# A nanobody against a Paracoccus DUF2849 domain-containing protein

The starting design is a 121-residue nanobody that sits with its three binding loops, CDR1, CDR2 and CDR3, against a helix of a DUF2849 domain-containing protein from Paracoccus. All structures and binding outcomes described here are computed, and none has been measured.

Target sequence: MQNVFLPTPSRPGVVQAEDIVNGRRVWMTDDGWSSNPAMAVLHEDEAIAELALLRAMGQPDRIAAAQLVEARRGTNGPEPLTGRDMTPA

Starting binder sequence: QVQLVESGGGLVQPGGSLRLSCAASGIDTRGAIMGWYRQAPGKQRELVARSFILGSLSYADSVKGRFTISRDNDKSTVYLQMNSLKPEDTAVYYCNIMRPPPGSPGVEESWGQGTQVTVSS

In silico complex, binder last:
Amino acid sequence: MQNVFLPTPSRPGVVQAEDIVNGRRVWMTDDGWSSNPAMAVLHEDEAIAELALLRAMGQPDRIAAAQLVEARRGTNGPEPLTGRDMTPA
Amino acid sequence: QVQLVESGGGLVQPGGSLRLSCAASGIDTRGAIMGWYRQAPGKQRELVARSFILGSLSYADSVKGRFTISRDNDKSTVYLQMNSLKPEDTAVYYCNIMRPPPGSPGVEESWGQGTQVTVSS
């Protein structure tokens, strides 16, 4: 059974995926997807976050491998904790 | 129109069990987050348990190990099995459904009228 991370105020998160065309990591924004994680919506509510993940999973012709990942609020916007260029606190 | 009808409440001795049911109509529960809240007199309504669309479950710390939420989407029903009941579990228990509003990334909620659970010492 896969565990789905559900963001809370103490453990916020972002929706991460892979761009189907170029394989690059992208993050869900208010109106689409960005390769810049600082543009992502930072989720602090389990319900809103699950519904956002479901919307992402409904876009298989645009992205793949959608998942919620933990992120912190950084100086320039959200910072996912699972990327190669991200450092755990 | 969404309607939520709770049942299964009542009077029970400490250590006893009750099973609450909430039947939903006017909604496809497969696309909804379903949950139970409770409110004791003079207190704020608090989350007890949630069943998320992708299968995650969450519980208030005070009920972990004693309460189990489950759902039957074919019957549009969510359940709360309450074991090892304590006087502090006395409250009105409310069914709640959360779903996406049409054309929007937000959340719409619906609430039942509540069912009384009383645990007498």
């Amino acid at each position: 059974m896969q565990n789905v991370f559900l963001p809370t105020p103490s453990r916020p998160g972002v929706v991460q995926a892979e761009d189907i065309v170029n394989g690059r990591r992208v993050w869900m924004t208010d109106d689409g997807w960005s390769s810049n994680p600082a543009m992502a919506v930072l989720h602090e509510d389990e319900a809103i976050a699950e519904l956002a993940l479901l919307r992402a999973m409904g876009q298989p012709d645009r992205i793949a491998a959608a998942q919620l990942v933990e992120a912190r609020r950084g100086t320039n916007g959200p910072e996912p904790l699972t990327g190669r260029d991200m450092t755990p606190a | 129109q969404v309607q939520l009808v709770e049942s299964g409440g009542g009077l029970v001795q400490p250590g006893g069990s009750l099973r609450l049911s909430c039947a939903a109509s006017g909604i496809d529960t497969r696309g909804a987050i379903m949950g139970w809240y409770r409110q004791a007199p003079g207190k704020q309504r608090e989350l007890v348990a949630r069943s998320f669309i992708l299968g995650s479950l969450s519980y208030a710390d005070s009920v972990k190990g004693r309460f189990t939420i489950s759902r039957d989407n074919d019957k549009s029903t969510v359940y709360l099995q309450m074991n090892s009941l304590k006087p502090e579990d006395t409250a009105v228990y409310y069914c709640n459904i959360m779903r996406p509003p049409p054309g929007s990334p937000g959340v719409e909620e619906s609430w039942g009228q509540g069912t009384q659970v009383t645990v007498s010492s």

Residues are numbered sequentially along each chain, not by an antibody scheme. In the binder's CDR1, I33 rests on target A47 and L51. In CDR2, R50 forms a salt bridge with target E46, and F52 lies against target L6, E46, A47 and E50. Binder I53 and L54 each make a backbone hydrogen bond to target E50 and touch the target's own L54. In CDR3, P100 meets target L51.

Each trial makes one or two substitutions in the parent sequence, the best design so far. They are carried forward only if predicted binding improves.

## The face of the target helix

Under I33->L in trial 1, interaction with the target is predicted to be strongly disfavoured. Leucine touches target A47 and L51 just as isoleucine does, so the contacts do not explain the loss. The two isomers branch at different carbons, which suggests a site sensitive to shape.

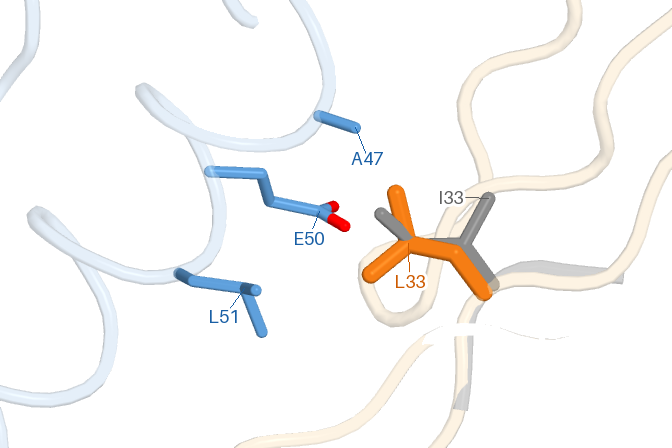
I33->L beside target A47, E50 and L51, with the old side chain gray, the new one orange and target residues blue. Here and below, any dashes link polar atoms that lie close in one sampled model; the discussion ignores those that don't recur across predictions.

With S56->T and P100->L in trial 2, the binder's modelled hold on the target tightens. T56 settles against target L6, which serine only grazes, and L100 reaches target R55 as well as L51. Binder M98 now meets target A47, while P101 and S104 gain backbone hydrogen bonds to target R55. Added nonpolar surface and a loop freed from one proline may both help, but their shares cannot be separated. Both substitutions enter the parent sequence.

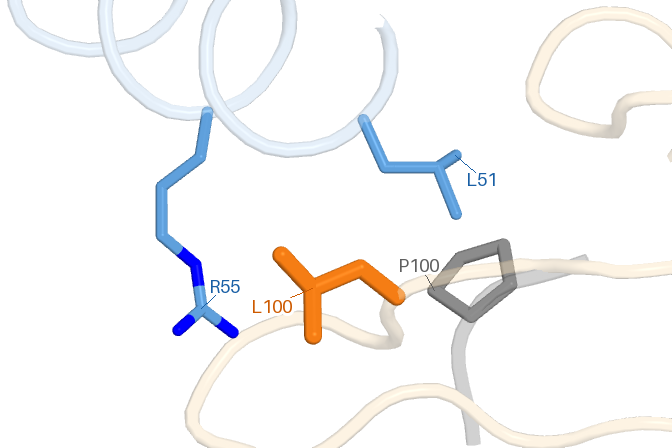
P100->L beside target L51 and R55.

Modelling of trial 3 suggests that, upon I53->Y, the binder loses much of its affinity. Tyrosine keeps the backbone hydrogen bond to target E50 and the contact with target L54, but no longer nestles against E50. A long, flat ring probably fits here less well than a compact, branched side chain.

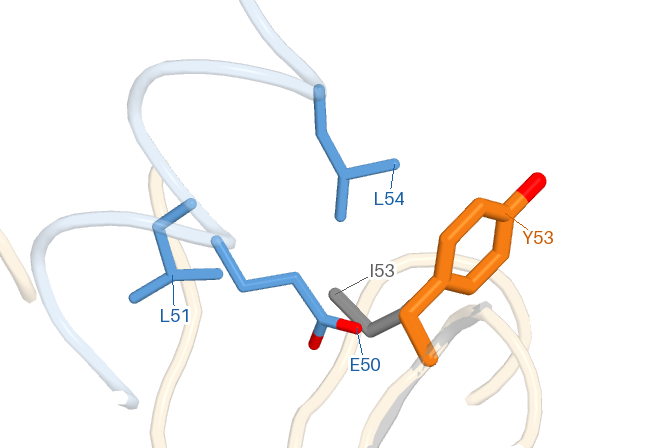
I53->Y beside target E50, L51 and L54.

The variant in trial 4, I53->N with L100->E, is expected to bind far less tightly than the parent sequence. N53 keeps its backbone hydrogen bond but loses its packing against target E50. E100 gives up target L51 and forms a salt bridge with target R55. Binder P105 also meets that arginine, while P101 and S104 lose their hydrogen bonds to it. The new charge pair apparently cannot make up for what the two polar substitutions cost.

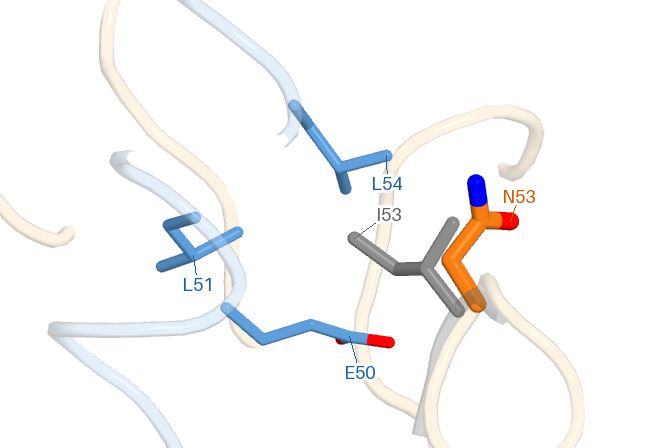
I53->N beside target E50, L51 and L54.

## CDR2 between the helix and the N-terminal loop

Should the binder carry F52->E, as in trial 5, its predicted affinity falls steeply. Phenylalanine spans target L6, E46, A47 and E50, whereas the glutamate variant cannot be placed reliably on the target. A likely reason is that a broad nonpolar ring gives way to a negative charge beside two target glutamates.

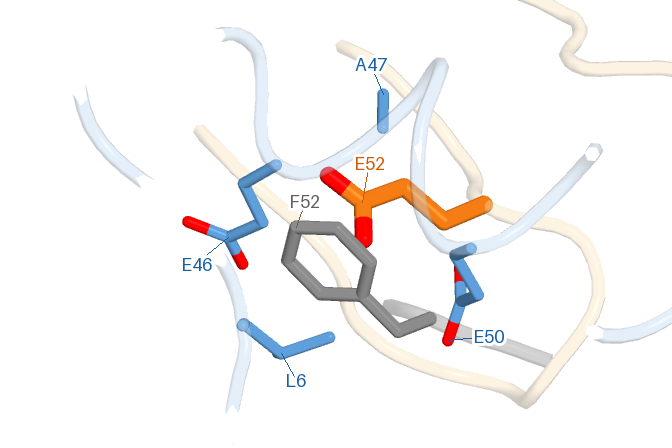
F52->E beside target L6, E46, A47 and E50.

Trial 6 examines binder L54->F, and predicted binding is enhanced by it. In the parent sequence, leucine contacts target V4, E50 and L53. Phenylalanine keeps these, along with the backbone hydrogen bond to E50, and extends to target M57. The ring seems to cover this largely nonpolar patch more fully, although binder I53 loses touch with target L54. F54 is carried forward.

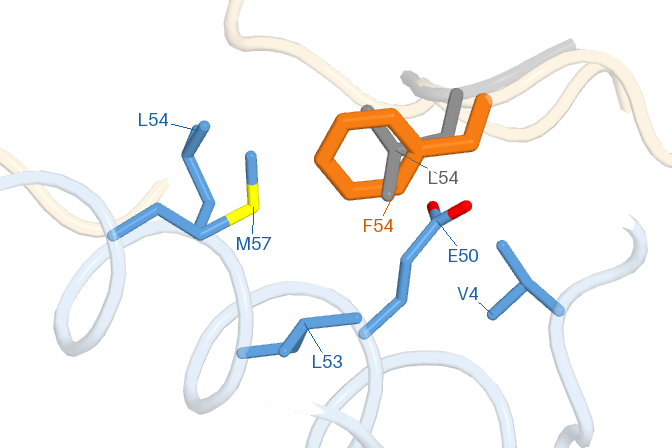
Binder L54->F beside target V4, E50, L53, L54 and M57.

## CDR3 and CDR1 around target L51, L54 and R55

Under L100->T and S104->T in trial 7, the computed interaction is essentially unaffected. T100 keeps target R55 but loses target L51, and T104 only brushes the arginine to which S104 is hydrogen bonded. Another backbone bond to R55 passes from binder P101 to P105. The loop may compensate by rearranging, and the parent sequence stays as it is.

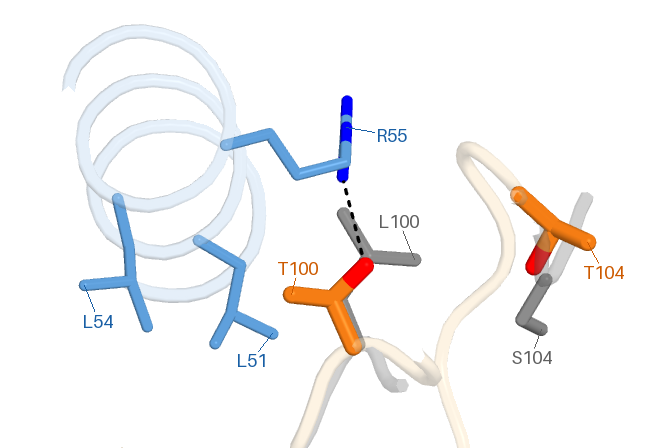
L100->T and S104->T beside target L51, L54 and R55.

With G103->L and V107->A in trial 8, the binder's predicted hold is about unchanged. G103 lies at the fringe of target R55, and leucine there finds no lasting partner. Alanine largely gives up valine's contacts with target I48 and L51. Binder L100 gains target L54, while P101 loses its bond to target R55. These changes may be minor or may offset one another, and neither substitution is kept.

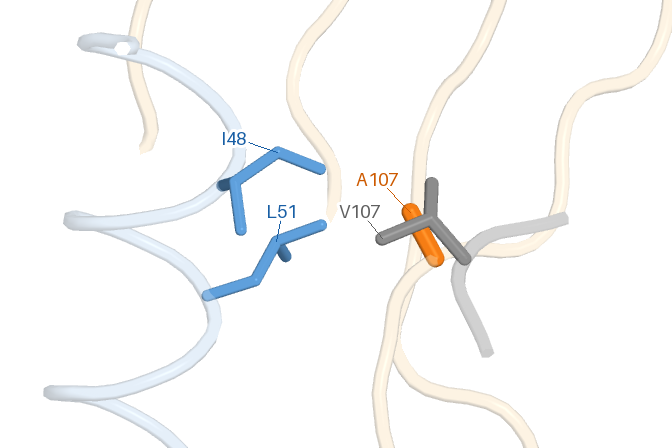
V107->A beside target I48 and L51.

In trial 9, modelling suggests that G31->L and S104->G together give the binder greater affinity. Glycine 31 only skims target L51 and L54, whereas leucine supplies a nonpolar side chain that rests on the latter. In CDR3, positions 101 and 104 lose their backbone hydrogen bonds to target R55, G106 gains one, and L100 reaches target L54. Better coverage of that leucine is a plausible cause, though neither substitution is tested alone. Both join the parent sequence.

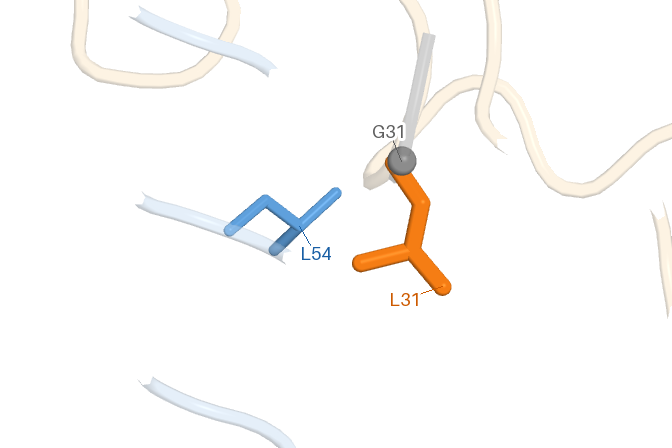
G31->L beside target L54.

Taken together, L31->A and I33->V in trial 10 are predicted to make the binder hold less tightly than the parent sequence. Alanine scarcely reaches target L54, where leucine makes full contact. V33 still meets target A47 and L51, and binder M98 gains target I48. Both substitutions trim nonpolar surface from CDR1, and either could account for the decline.

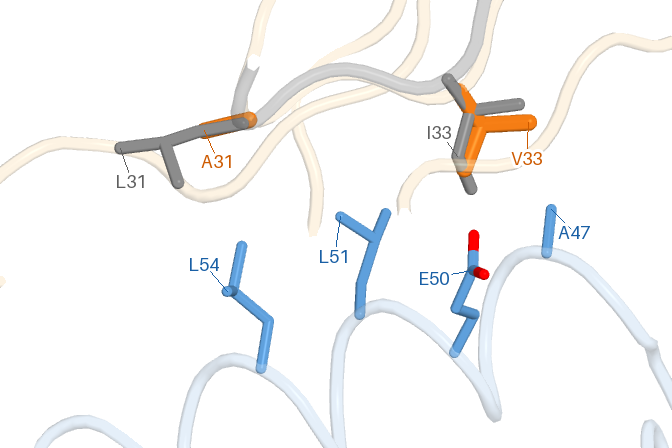
I33->V and L31->A beside target A47, E50, L51 and L54.

If the binder carries L100->F, as in trial 11, its computed affinity falls. The ring keeps target L51 and R55 but exchanges target L54 for A52, and binder G106 loses its backbone bond to R55. The extra bulk probably nudges CDR3 away from a favourable arrangement.

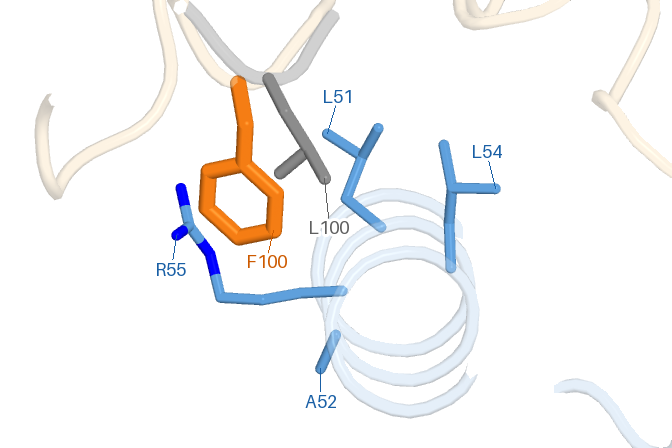
L100->F beside target L51, A52, L54 and R55.

## The surface around target E46 and E50

Trial 12 examines I33->Y with F52->K, and predicted binding is greatly diminished. In the parent sequence these residues both touch target A47, with I33 extending to target L51 and F52 to target L6, E46 and E50. The variant has no dependable binding geometry, so its contacts are unknown. Crowding by tyrosine and loss of the ring at 52 are both plausible causes.

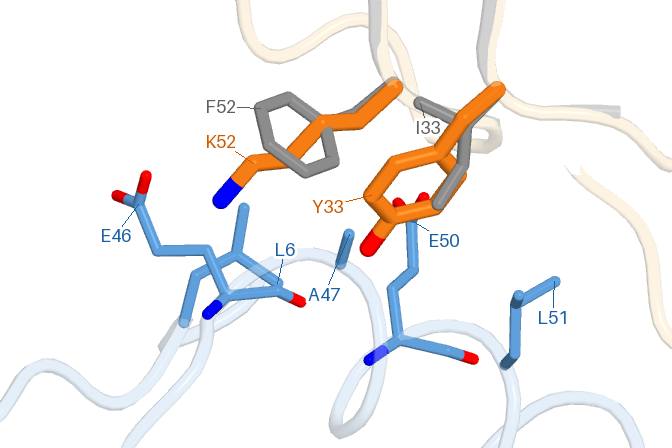
I33->Y and F52->K, laid onto the earlier design's pose, beside target L6, E46, A47, E50 and L51.

Under F54->H in trial 13, interaction with the target is expected to be disfavoured. Histidine keeps target V4 and the backbone bond to target E50, touches target L6 and adds another hydrogen bond to E50. However, it gives up phenylalanine's packing against target E50, L53 and M57. Covering that surface appears to be worth more than the added polar contact.

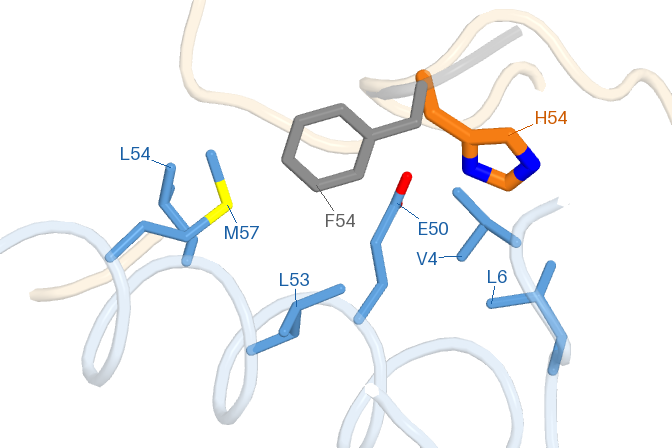
F54->H beside target V4, L6, E50, L53, L54 and M57.

With F52->Y and F54->L in trial 14, the modelled hold on the target loosens. Y52 retains all of phenylalanine's contacts and adds a hydrogen bond to target E46. Binder L54 keeps its backbone bond to target E50 but otherwise rests only on target V4. Reversing the gain of trial 6 could explain the result, so the effect of tyrosine itself remains open.

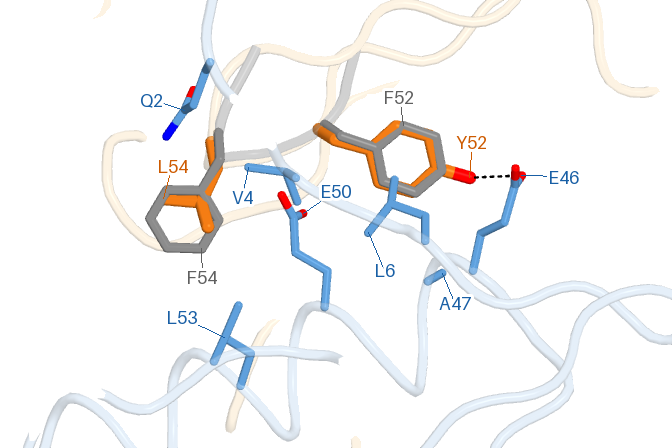
F54->L and F52->Y beside target Q2, V4, L6, E46, A47, E50 and L53.

Modelling of trial 15 indicates that, upon F52->K and T56->K, the binder suffers a large loss of affinity. Both original residues lean on target L6, and F52 also covers the helix, but no trustworthy placement emerges for the variant. Lysine might seem a natural partner for target E46 and E50, yet opposite charge apparently does not replace close packing.

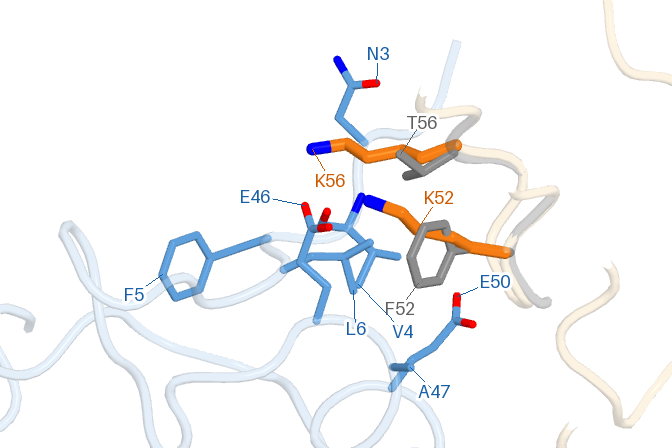
F52->K and T56->K, laid onto the earlier design's pose, beside target N3, V4, F5, L6, E46, A47 and E50.

Taken alone, F52->D in trial 16 gives a variant predicted to bind far less tightly than the parent sequence. Its position on the target is again uncertain. Aspartate is probably too short to replace the ring between target L6 and the helix, and its charge is likely to repel target E46 and E50.

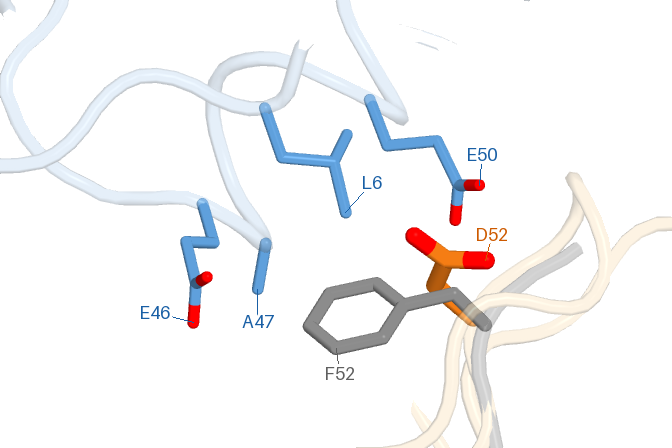
F52->D beside target L6, E46, A47 and E50.

## The helix from target E50 to M57

Should the binder carry I53->N and L100->I, as in trial 17, its expected affinity drops sharply. I100 retains target L51, L54 and R55, and N53 retains both interactions with target E50. Target L54 gains binder N53 and F54 as neighbours but loses binder L31. These modest shifts do not explain so large a drop. Asparagine 53, shared with trial 4, is a suspect, but neither trial isolates it.

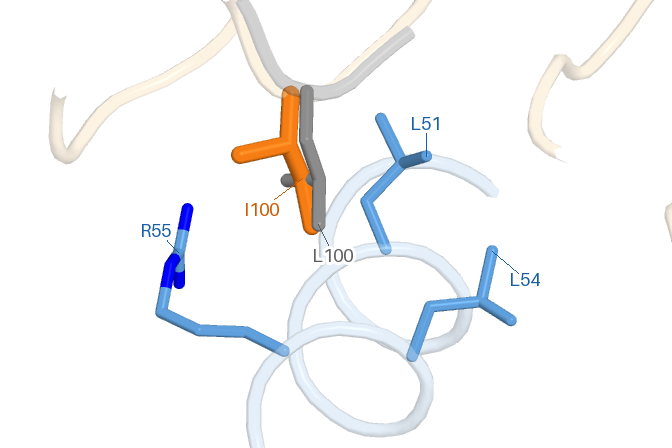
L100->I beside target L51, L54 and R55.

Trial 18 pairs L31->Y with F54->H, and computed binding is diminished. Y31 touches target L54 as leucine does, and binder I33 gains target E50. H54 again adds a hydrogen bond to E50 and reaches target L6 while leaving target L53 and M57. Histidine alone gives a comparable result in trial 13, so tyrosine need not be the cause.

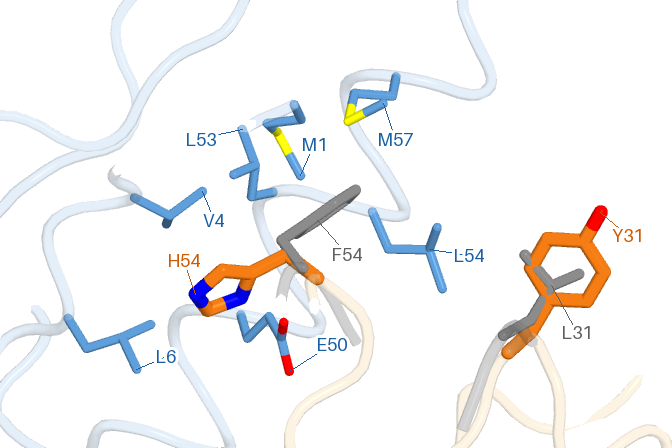
F54->H and L31->Y beside target M1, V4, L6, E50, L53, L54 and M57.

Under F54->Y and L100->F in trial 19, the predicted interaction is strongly disfavoured. Y54 exchanges target M57 for target L54, which F100 no longer touches, and the backbone bond to target R55 moves from binder G106 to G104. The loss exceeds that from L100->F alone, suggesting that the added hydroxyl at 54 carries its own cost, at least in this pairing.

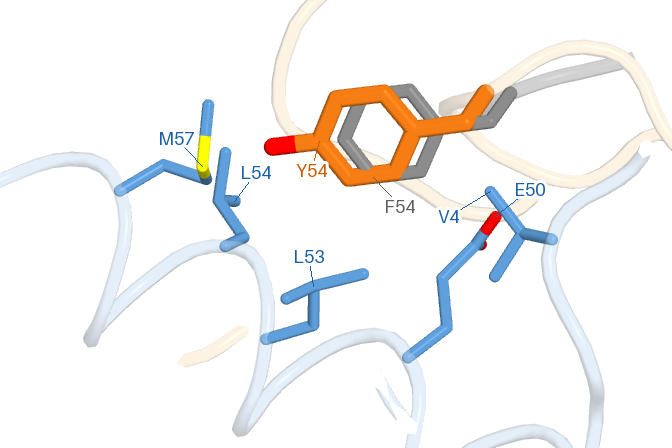
F54->Y beside target V4, E50, L53, L54 and M57.

## The whole interface

The best design is the one from trial 9, which carries G31->L, L54->F, S56->T, P100->L and S104->G. It is predicted to bind far better than the starting design, and its interface is modelled with confidence.

Final binder sequence: QVQLVESGGGLVQPGGSLRLSCAASGIDTRLAIMGWYRQAPGKQRELVARSFIFGTLSYADSVKGRFTISRDNDKSTVYLQMNSLKPEDTAVYYCNIMRLPPGGPGVEESWGQGTQVTVSS

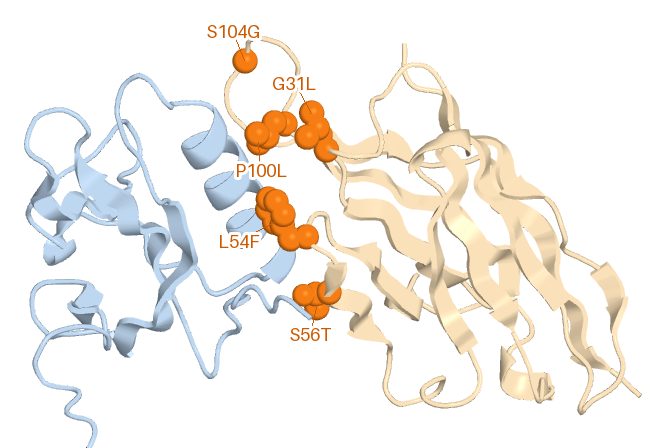
The whole final complex, with the target pale blue, the binder pale orange and side chains that differ from the start as orange spheres.

The predictions favour closely fitted nonpolar side chains along the target helix, centred on CDR2. Binder F52 bridges target L6 and the helix, F54 extends from target V4 to L53 and M57, and I53 and F54 make backbone hydrogen bonds to target E50. Phenylalanine is the best supported choice at both 52 and 54. Shape appears to matter at binder 33 and 53, where isoleucine is strongly preferred to leucine and tyrosine, respectively.

Around this core, the favoured binder places L31 on target L54, T56 on target L6 and L100 across target L51, L54 and R55, although each arrives as part of a pair. CDR3 positions 103, 104 and 107 seem more tolerant, as does the choice of backbone partner for target R55.

The predictions argue against charge at binder 52, histidine or leucine at 54, phenylalanine at 100 and shrinking 31 and 33 together. With less certainty, they also disfavour asparagine at 53 and tyrosine at 54. Despite the charged residues on this helix, no variant that gains a side-chain hydrogen bond or salt bridge while giving up nonpolar contact is predicted to bind better.